# Minibinder variants against a thermostable hemolysin

The target was the thermostable hemolysin from Alcanivoracaceae.

Target sequence: MKFSAPPKEAFFNAMETPLSLHGKPLRCRVWEAGDAGYQPAAHFIRRYYRLAYGARPCIDASLLVTLEDDQQITRAAVGLNPAALRPLFLEQYLDNPIEQAVGERHGAPVPRERIVEVASLAADGSGTGRVLFVALTEALFNQRLDWIAFTATAQVRTMFARLGLAPQRLAEADPARLGEDAGCWGRYYQFRPQVMIGHVPPGYAALTASGWLGTGGQGYDVVA

Starting binder sequence: MKFPFGLTEEEFEDVLIAMFDVEDFIYTEEGEQEFKEMAEIWNDGVTLEEVIDSIKSQLDFETNPKRRKRLEKALKILERKAAQ

Predicted structure:
């Protein structure tokens, strides 16, 4: 029996942390292929990657998550790929399957079903990517998705440092591993991306301890 | 090097700082290289309309006075070029 992705309606249902930036409320929504919001979210991500990297990535993630303002305008978006459902794009950069690489860093076997690829983070504004990632951390924790894997440019790695998080590096994202597919990424590799993993429960605890997450609605604006 | 849309180097820098909220482009060797990569990227098919739309979208959301000032400056630069 294959692991199913969490129902999209449930993904953020247990979220306790109110989301805001600059005093403006924000909310997350989840889209599957075929949903009305999926192609607009993919377009938002493609536009960002075009402007930032000259890239034209194929956007086919199992789920797209959008962070929307109170006028329903997308301010950030990201793709999610549960590792149980498919080979991950970033596994092309690795010598071993993602669950083996994560297990070696963890010091114990990690089931593939507990790993999700976080892909193609895009943001339209200062801090919106950070807000989306903090919200995602709580949602993943609530869904018991214990590990994230992602490819991060230097700018994305700086975001984690500002959050007080220390994801582990697995490898350089070497374009030679992609063969002909590397061409669709434009100048992305000039921004020195690395394959990284993050342990969600300790990350959730760290974000809660520092006031980024938690009951009472402190939000991200007052800490950033 | 030619900068996108006929901008001067200084104008392009102002637009990038506003759009991506990064000041480090011009103060480190790595940032200077990334600045040049951005110019190449935008010269290879990014349109003035796309950039103006992005800045306007950010202005609709942004309330920090320093950020707004940078975005408004960048928009003024770009709209002048659009009128030419």

All structures and changes in binding described here came from computation, not experiment.

## Around the target's Arg187 and Arg50

The starting binder served as the first template, and its first mutant combined Glu37Gly and Glu40Asp in helix 2. Both glutamates formed salt bridges with target Arg187, and Glu37 also lay against Gln190 and Phe191. The mutant underperformed in silico. Gly37 only grazed Phe191, while Asp40 touched Arg187 without pairing with its charge. Shortening both side chains probably sacrificed too much packing and electrostatic attraction.

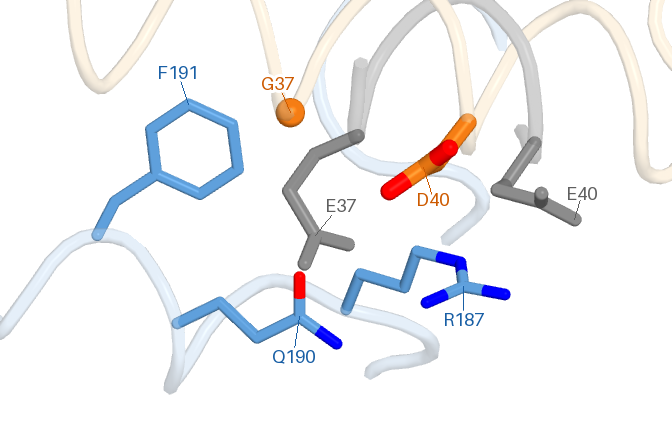
Glu37Gly and Glu40Asp, with old side chains gray, new ones orange, and target Arg187, Gln190 and Phe191 blue. In every panel, a dashed line is a polar contact in that particular model; only those that persist from model to model count as bonds in the text.

Glu40Trp replaced the same partner of Arg187, alongside Gly45Trp in a loop whose backbone hydrogen-bonded to target Arg50. In silico, this pair underperformed the template. Trp45 kept the backbone bond and reached target Gly54 and Arg56, but Trp40 could only rest against Arg187. The added surface apparently did not repay the lost salt bridge.

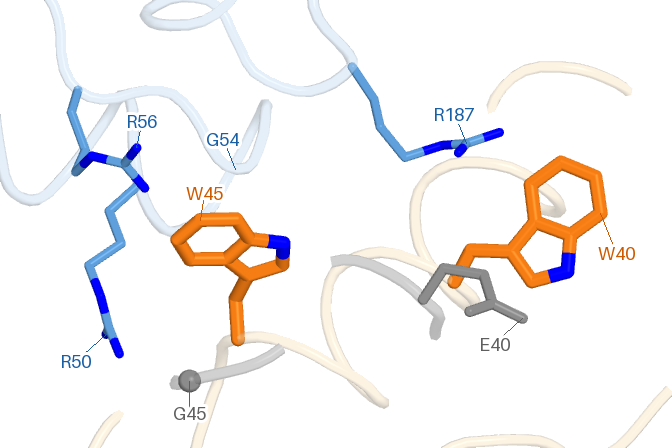
Gly45Trp and Glu40Trp beside target Arg50, Gly54, Arg56 and Arg187.

Phe20Met changed a helix 1 residue touching target Ala52, and Glu50Ile changed a helix 3 residue salt-bridged to target Arg50. The result underperformed badly in silico. Met20 found no stable partner, and Ile50 met target Arg50 and Leu51 with no charge to offer. Losing either the aromatic ring or the carboxylate could have been responsible.

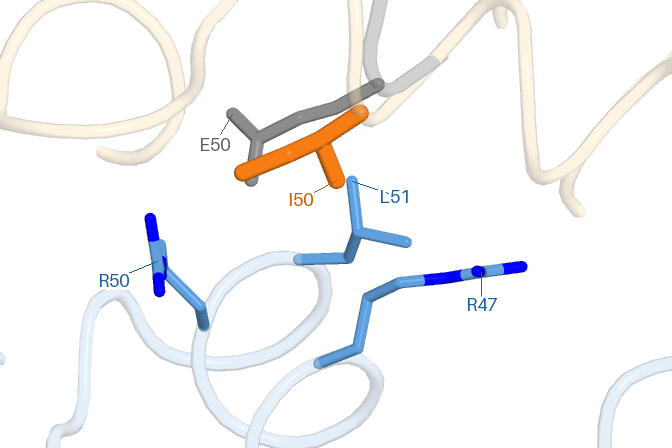
Glu50Ile with target Arg47, Arg50 and Leu51.

## The target's Ser126 loop and other polar contacts

Asp21Gly was paired with Asp60Gln. Binder Asp21, in a loop, hydrogen-bonded to target Ser126, while the backbone of Asp60, in helix 3, bonded to target Lys24. This mutant underperformed in silico. Both bonds disappeared, leaving Gly21 faintly touching target Gly125 and Gln60 skimming Lys24 and Arg75. The likely cost was giving up polar contacts without substantial replacements.

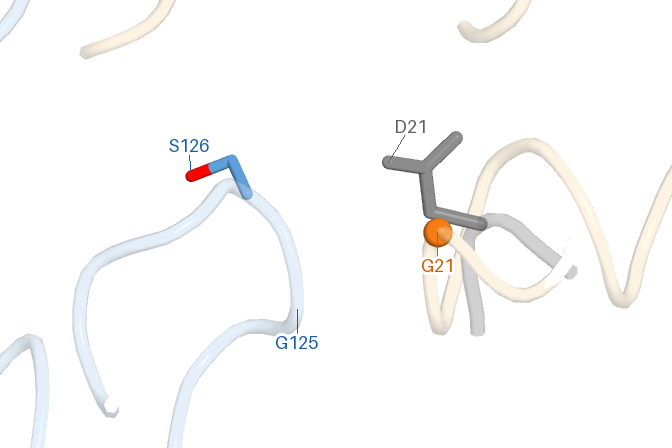
Asp21Gly near target Gly125 and Ser126.

Glu37Gln neutralized a binder partner of Arg187, while Asn64Asp altered a loop residue with no lasting target contact. The mutant outperformed in silico and became the template. Gln37 lost the salt bridge but stayed against target Gln190 and Phe191, and Asp64 brushed target His22. Comparison with Gly37 suggested that packing mattered more than charge here, although the contacts did not clearly explain the gain.

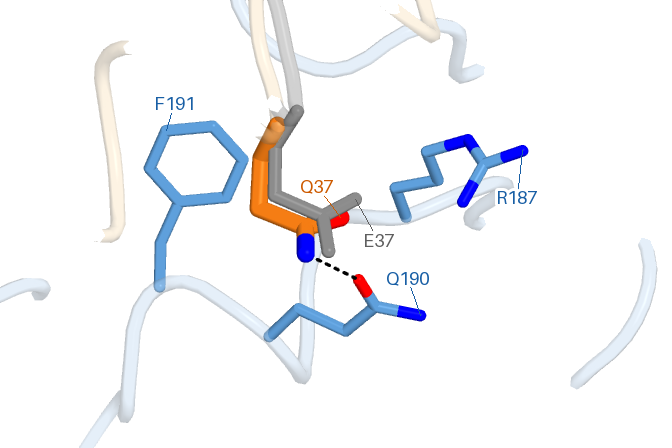
Glu37Gln with target Arg187, Gln190 and Phe191.

## Around the target's Leu51 and Asp124

The new template received Met19Ala in helix 1 and Ser57Lys in helix 3. Met19 had rested on target Leu51, and Ser57 had hydrogen-bonded to target Arg75 and Asp124. Together the mutations underperformed in silico. Ala19 made no steady contact. Lys57 bonded to the backbone of target Thr74, but lost Asp124 and approached Arg47, where the like charges probably repelled.

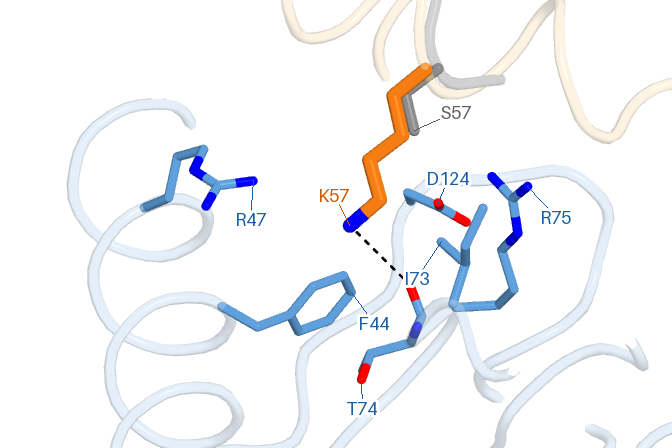
Ser57Lys among target Arg47, Thr74, Arg75 and Asp124.

Met19Val changed the same neighbor of Leu51, together with Gln58Leu at a helix 3 position touching target Asp124 and Gly125. In silico, the mutant underperformed by a wide margin. Val19 merely grazed Asp124, and Leu58 lay against that residue alone. A nonpolar side chain may have suited this acidic spot poorly, and branched valine may have strained helix 1.

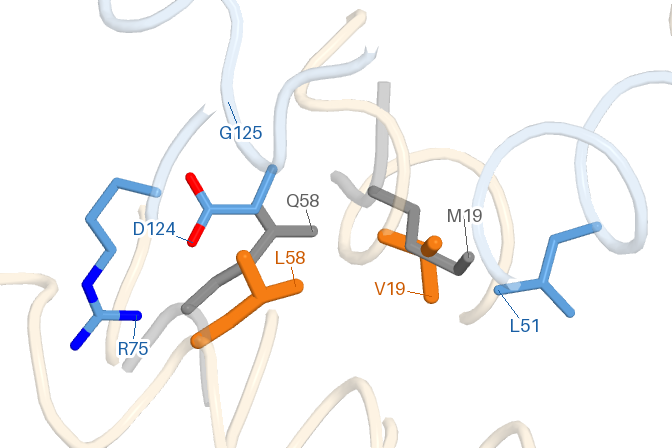
Gln58Leu and Met19Val with target Leu51, Arg75, Asp124 and Gly125.

Gln58Tyr placed a ring at the site facing Asp124 and Gly125, while Glu62Asn changed a binder loop residue that skimmed target His22. This combination greatly underperformed in silico. Asn62 gained a hydrogen bond to target Ser126, but Tyr58 touched only Asp124, and binder Phe25 lost target Ala154 and Gln155. The leucine and tyrosine results together suggested a preference for glutamine at position 58, though neither mutation was tested alone.

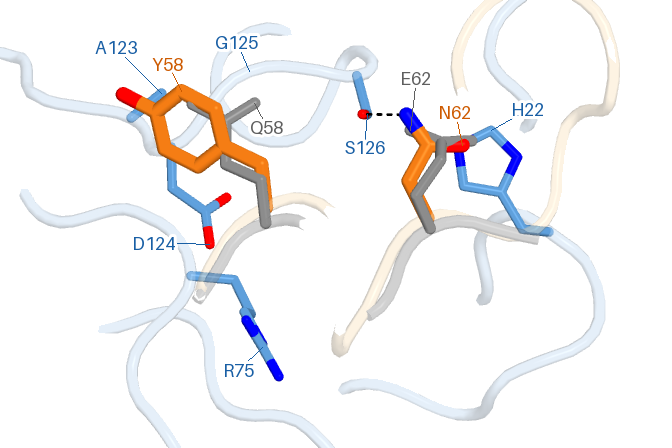
Gln58Tyr and Glu62Asn near target His22, Asp124, Gly125 and Ser126.

Met19Gln made the binder's neighbor of Leu51 polar, and Asp60Ile replaced a residue now only brushing target Lys24 and Arg75. The pair underperformed the template in silico. Ile60 restored the backbone bond to Lys24, but Gln19 scarcely reached Leu51 or Asp124. Binder Met38 also lost target Phe191, so looser nonpolar packing may have outweighed the restored bond.

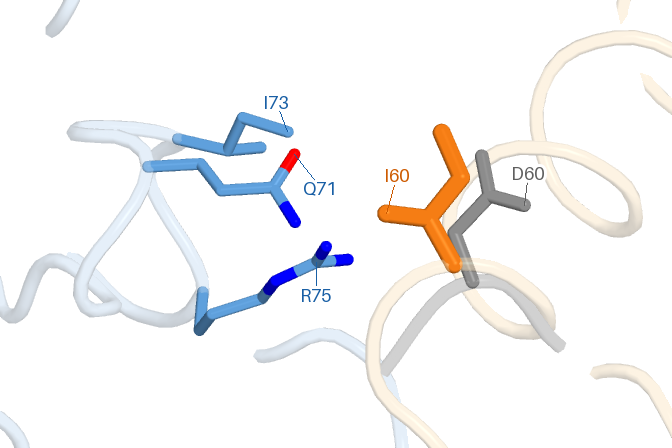
Asp60Ile beside target Gln71, Ile73 and Arg75.

## The nonpolar patches and their borders

Ile41Arg and Phe61Leu altered separate patches. Ile41, in binder helix 2, nestled among target Tyr53, Gly54, Arg187 and Phe191. Phe61, in helix 3, contacted target Leu21, Lys24, Leu26, Asp69 and Arg75. The mutant underperformed severely in silico. It could not be placed reliably on the target, so its contacts were unknown. A long cation crowded beside Arg187 was a plausible cause, though the missing ring may have contributed.

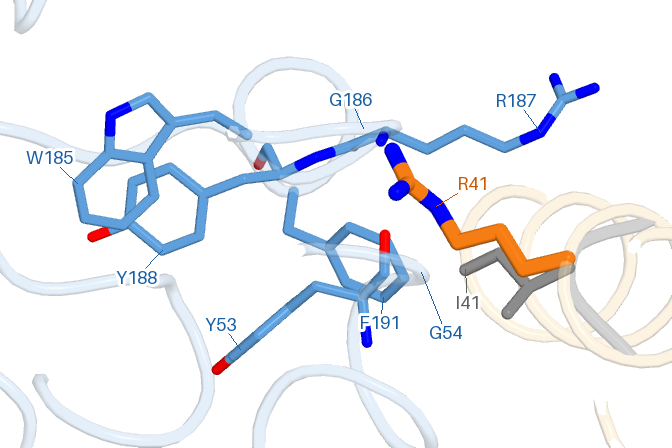
Ile41Arg, laid onto the template's pose, with target Tyr53, Gly54, Arg187 and Phe191.

Phe20Trp enlarged a binder ring then touching target Tyr48, Leu51 and Ala52, and Glu62Tyr replaced the residue skimming target His22. In silico, the mutant performed about as well as the template, which was retained. Trp20 kept Leu51 and Ala52 but lost Tyr48, while Tyr62 reached target Leu21. Gains and losses appeared to cancel.

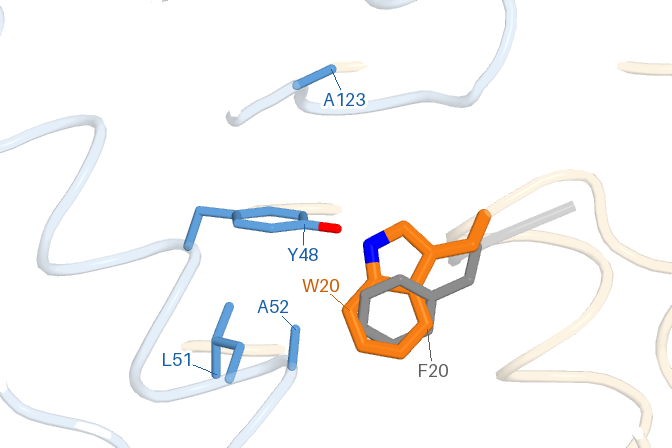
Phe20Trp with target Tyr48, Leu51 and Ala52.

Asp21Leu replaced the binder's hydrogen-bonding partner for Ser126, and Ile41Val trimmed the side chain among Tyr53, Gly54, Arg187 and Phe191. This mutant outperformed the template in silico and took its place. Binder Leu21 settled against target Gln155, and Val41 kept all those neighbors except Gly54. Elsewhere, binder Phe25 reached target Thr158, and binder Asp44 paired with Arg187. A small shift in fit may have helped, but neither mutation could be credited alone.

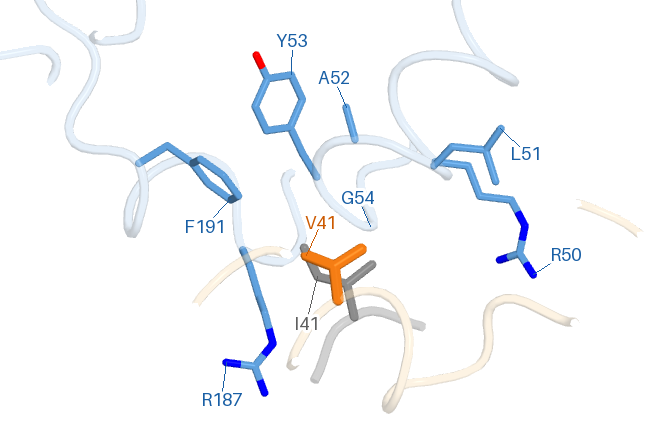
Ile41Val among target Tyr53, Gly54, Arg187 and Phe191.

Val41Asp introduced a charge against target Tyr53, Arg187 and Phe191, while Arg67Gln changed a helix 4 residue bonded to the backbone of target Gly125. The mutant underperformed sharply in silico. Asp41 formed a salt bridge with Arg187 but lost both aromatic neighbors, and Gln67 only grazed target Ser126. Taken with the arginine mutant, this implied that position 41 favored a nonpolar side chain over either charge.

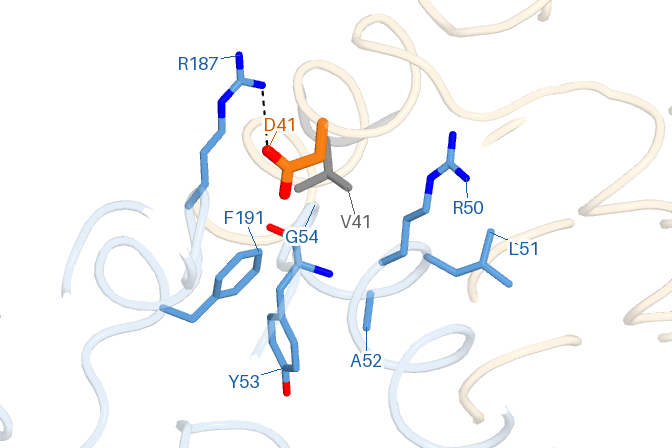
Val41Asp with target Tyr53, Gly54, Arg187 and Phe191.

Leu21Asp returned aspartate to the binder position now touching target Gln155. It came with Glu34Trp in helix 2, where glutamate touched target Phe191 and bonded to the backbone of Ala154. The pair outperformed in silico and was carried forward as the template. Trp34 spanned Gln155 and Phe191, while Asp21 now met target Gly125 and formed a salt bridge and backbone hydrogen bond with Arg162. Both the broad ring and the new charge pair plausibly contributed.

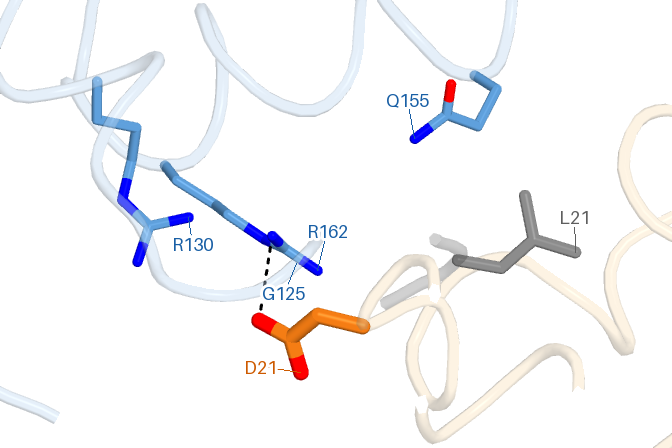
Leu21Asp near target Gly125, Arg130, Gln155 and Arg162.

Gln37Glu restored a charge beside target Gln190 and Phe191, and Phe61Val shrank a residue whose contacts, including target Leu21 and Leu26, now extended to Ser126 and Thr128. The mutant roughly matched the template in silico and was not adopted. Val61 touched only target Ile73 and Arg75, but Glu37 regained its bridge to Arg187, and binder Asp21 gained one to target Arg130. These charge pairs may have offset the lost packing.

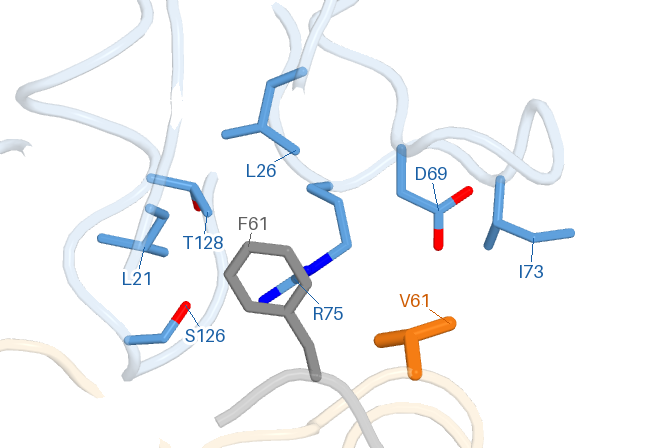
Phe61Val among target Leu21, Leu26, Ile73 and Arg75.

## The interface as a whole

The best design carried Glu34Trp, Glu37Gln, Ile41Val and Asn64Asp, and it far outperformed the starting binder in silico.

Final sequence: MKFPFGLTEEEFEDVLIAMFDVEDFIYTEEGEQWFKQMAEVWNDGVTLEEVIDSIKSQLDFETDPKRRKRLEKALKILERKAAQ

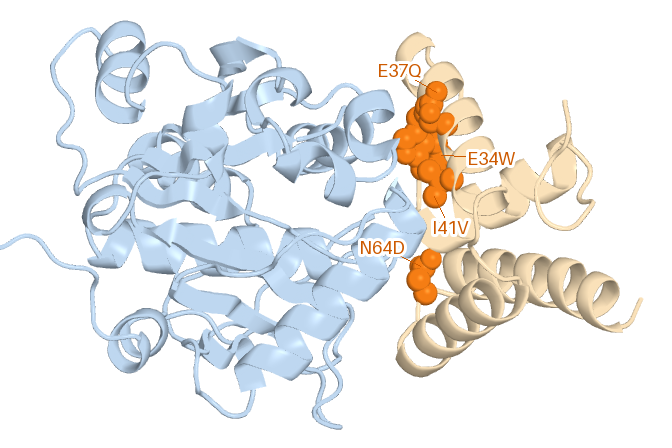
The final complex, with the target pale blue, the binder pale orange, and side chains differing from the start as orange spheres.

The predictions favored a binder that covered target Phe191 and its neighbors with an aromatic Trp34, a long polar residue at 37, Met38 and a compact, nonpolar Val41. Binder Phe25 added packing against target Ala154, Gln155 and Thr158. Binder Phe61 covered the patch around target Leu26, although valine was tolerated alongside Glu37.

Around these patches, the favored design placed acidic side chains opposite target arginines: Asp21 and Asp24 at Arg162, Glu30 at Arg157, Glu40 at Arg187 and Glu50 at Arg50. The predictions also supported keeping the binder's Met19, Ser57, Gln58 and an aromatic residue at 20. They argued against a charge at 41, a cation at 57, a bulky hydrophobic residue at 58, and loss of the salt bridges at 40 and 50. Because the mutations came in pairs, each of these preferences remained an inference.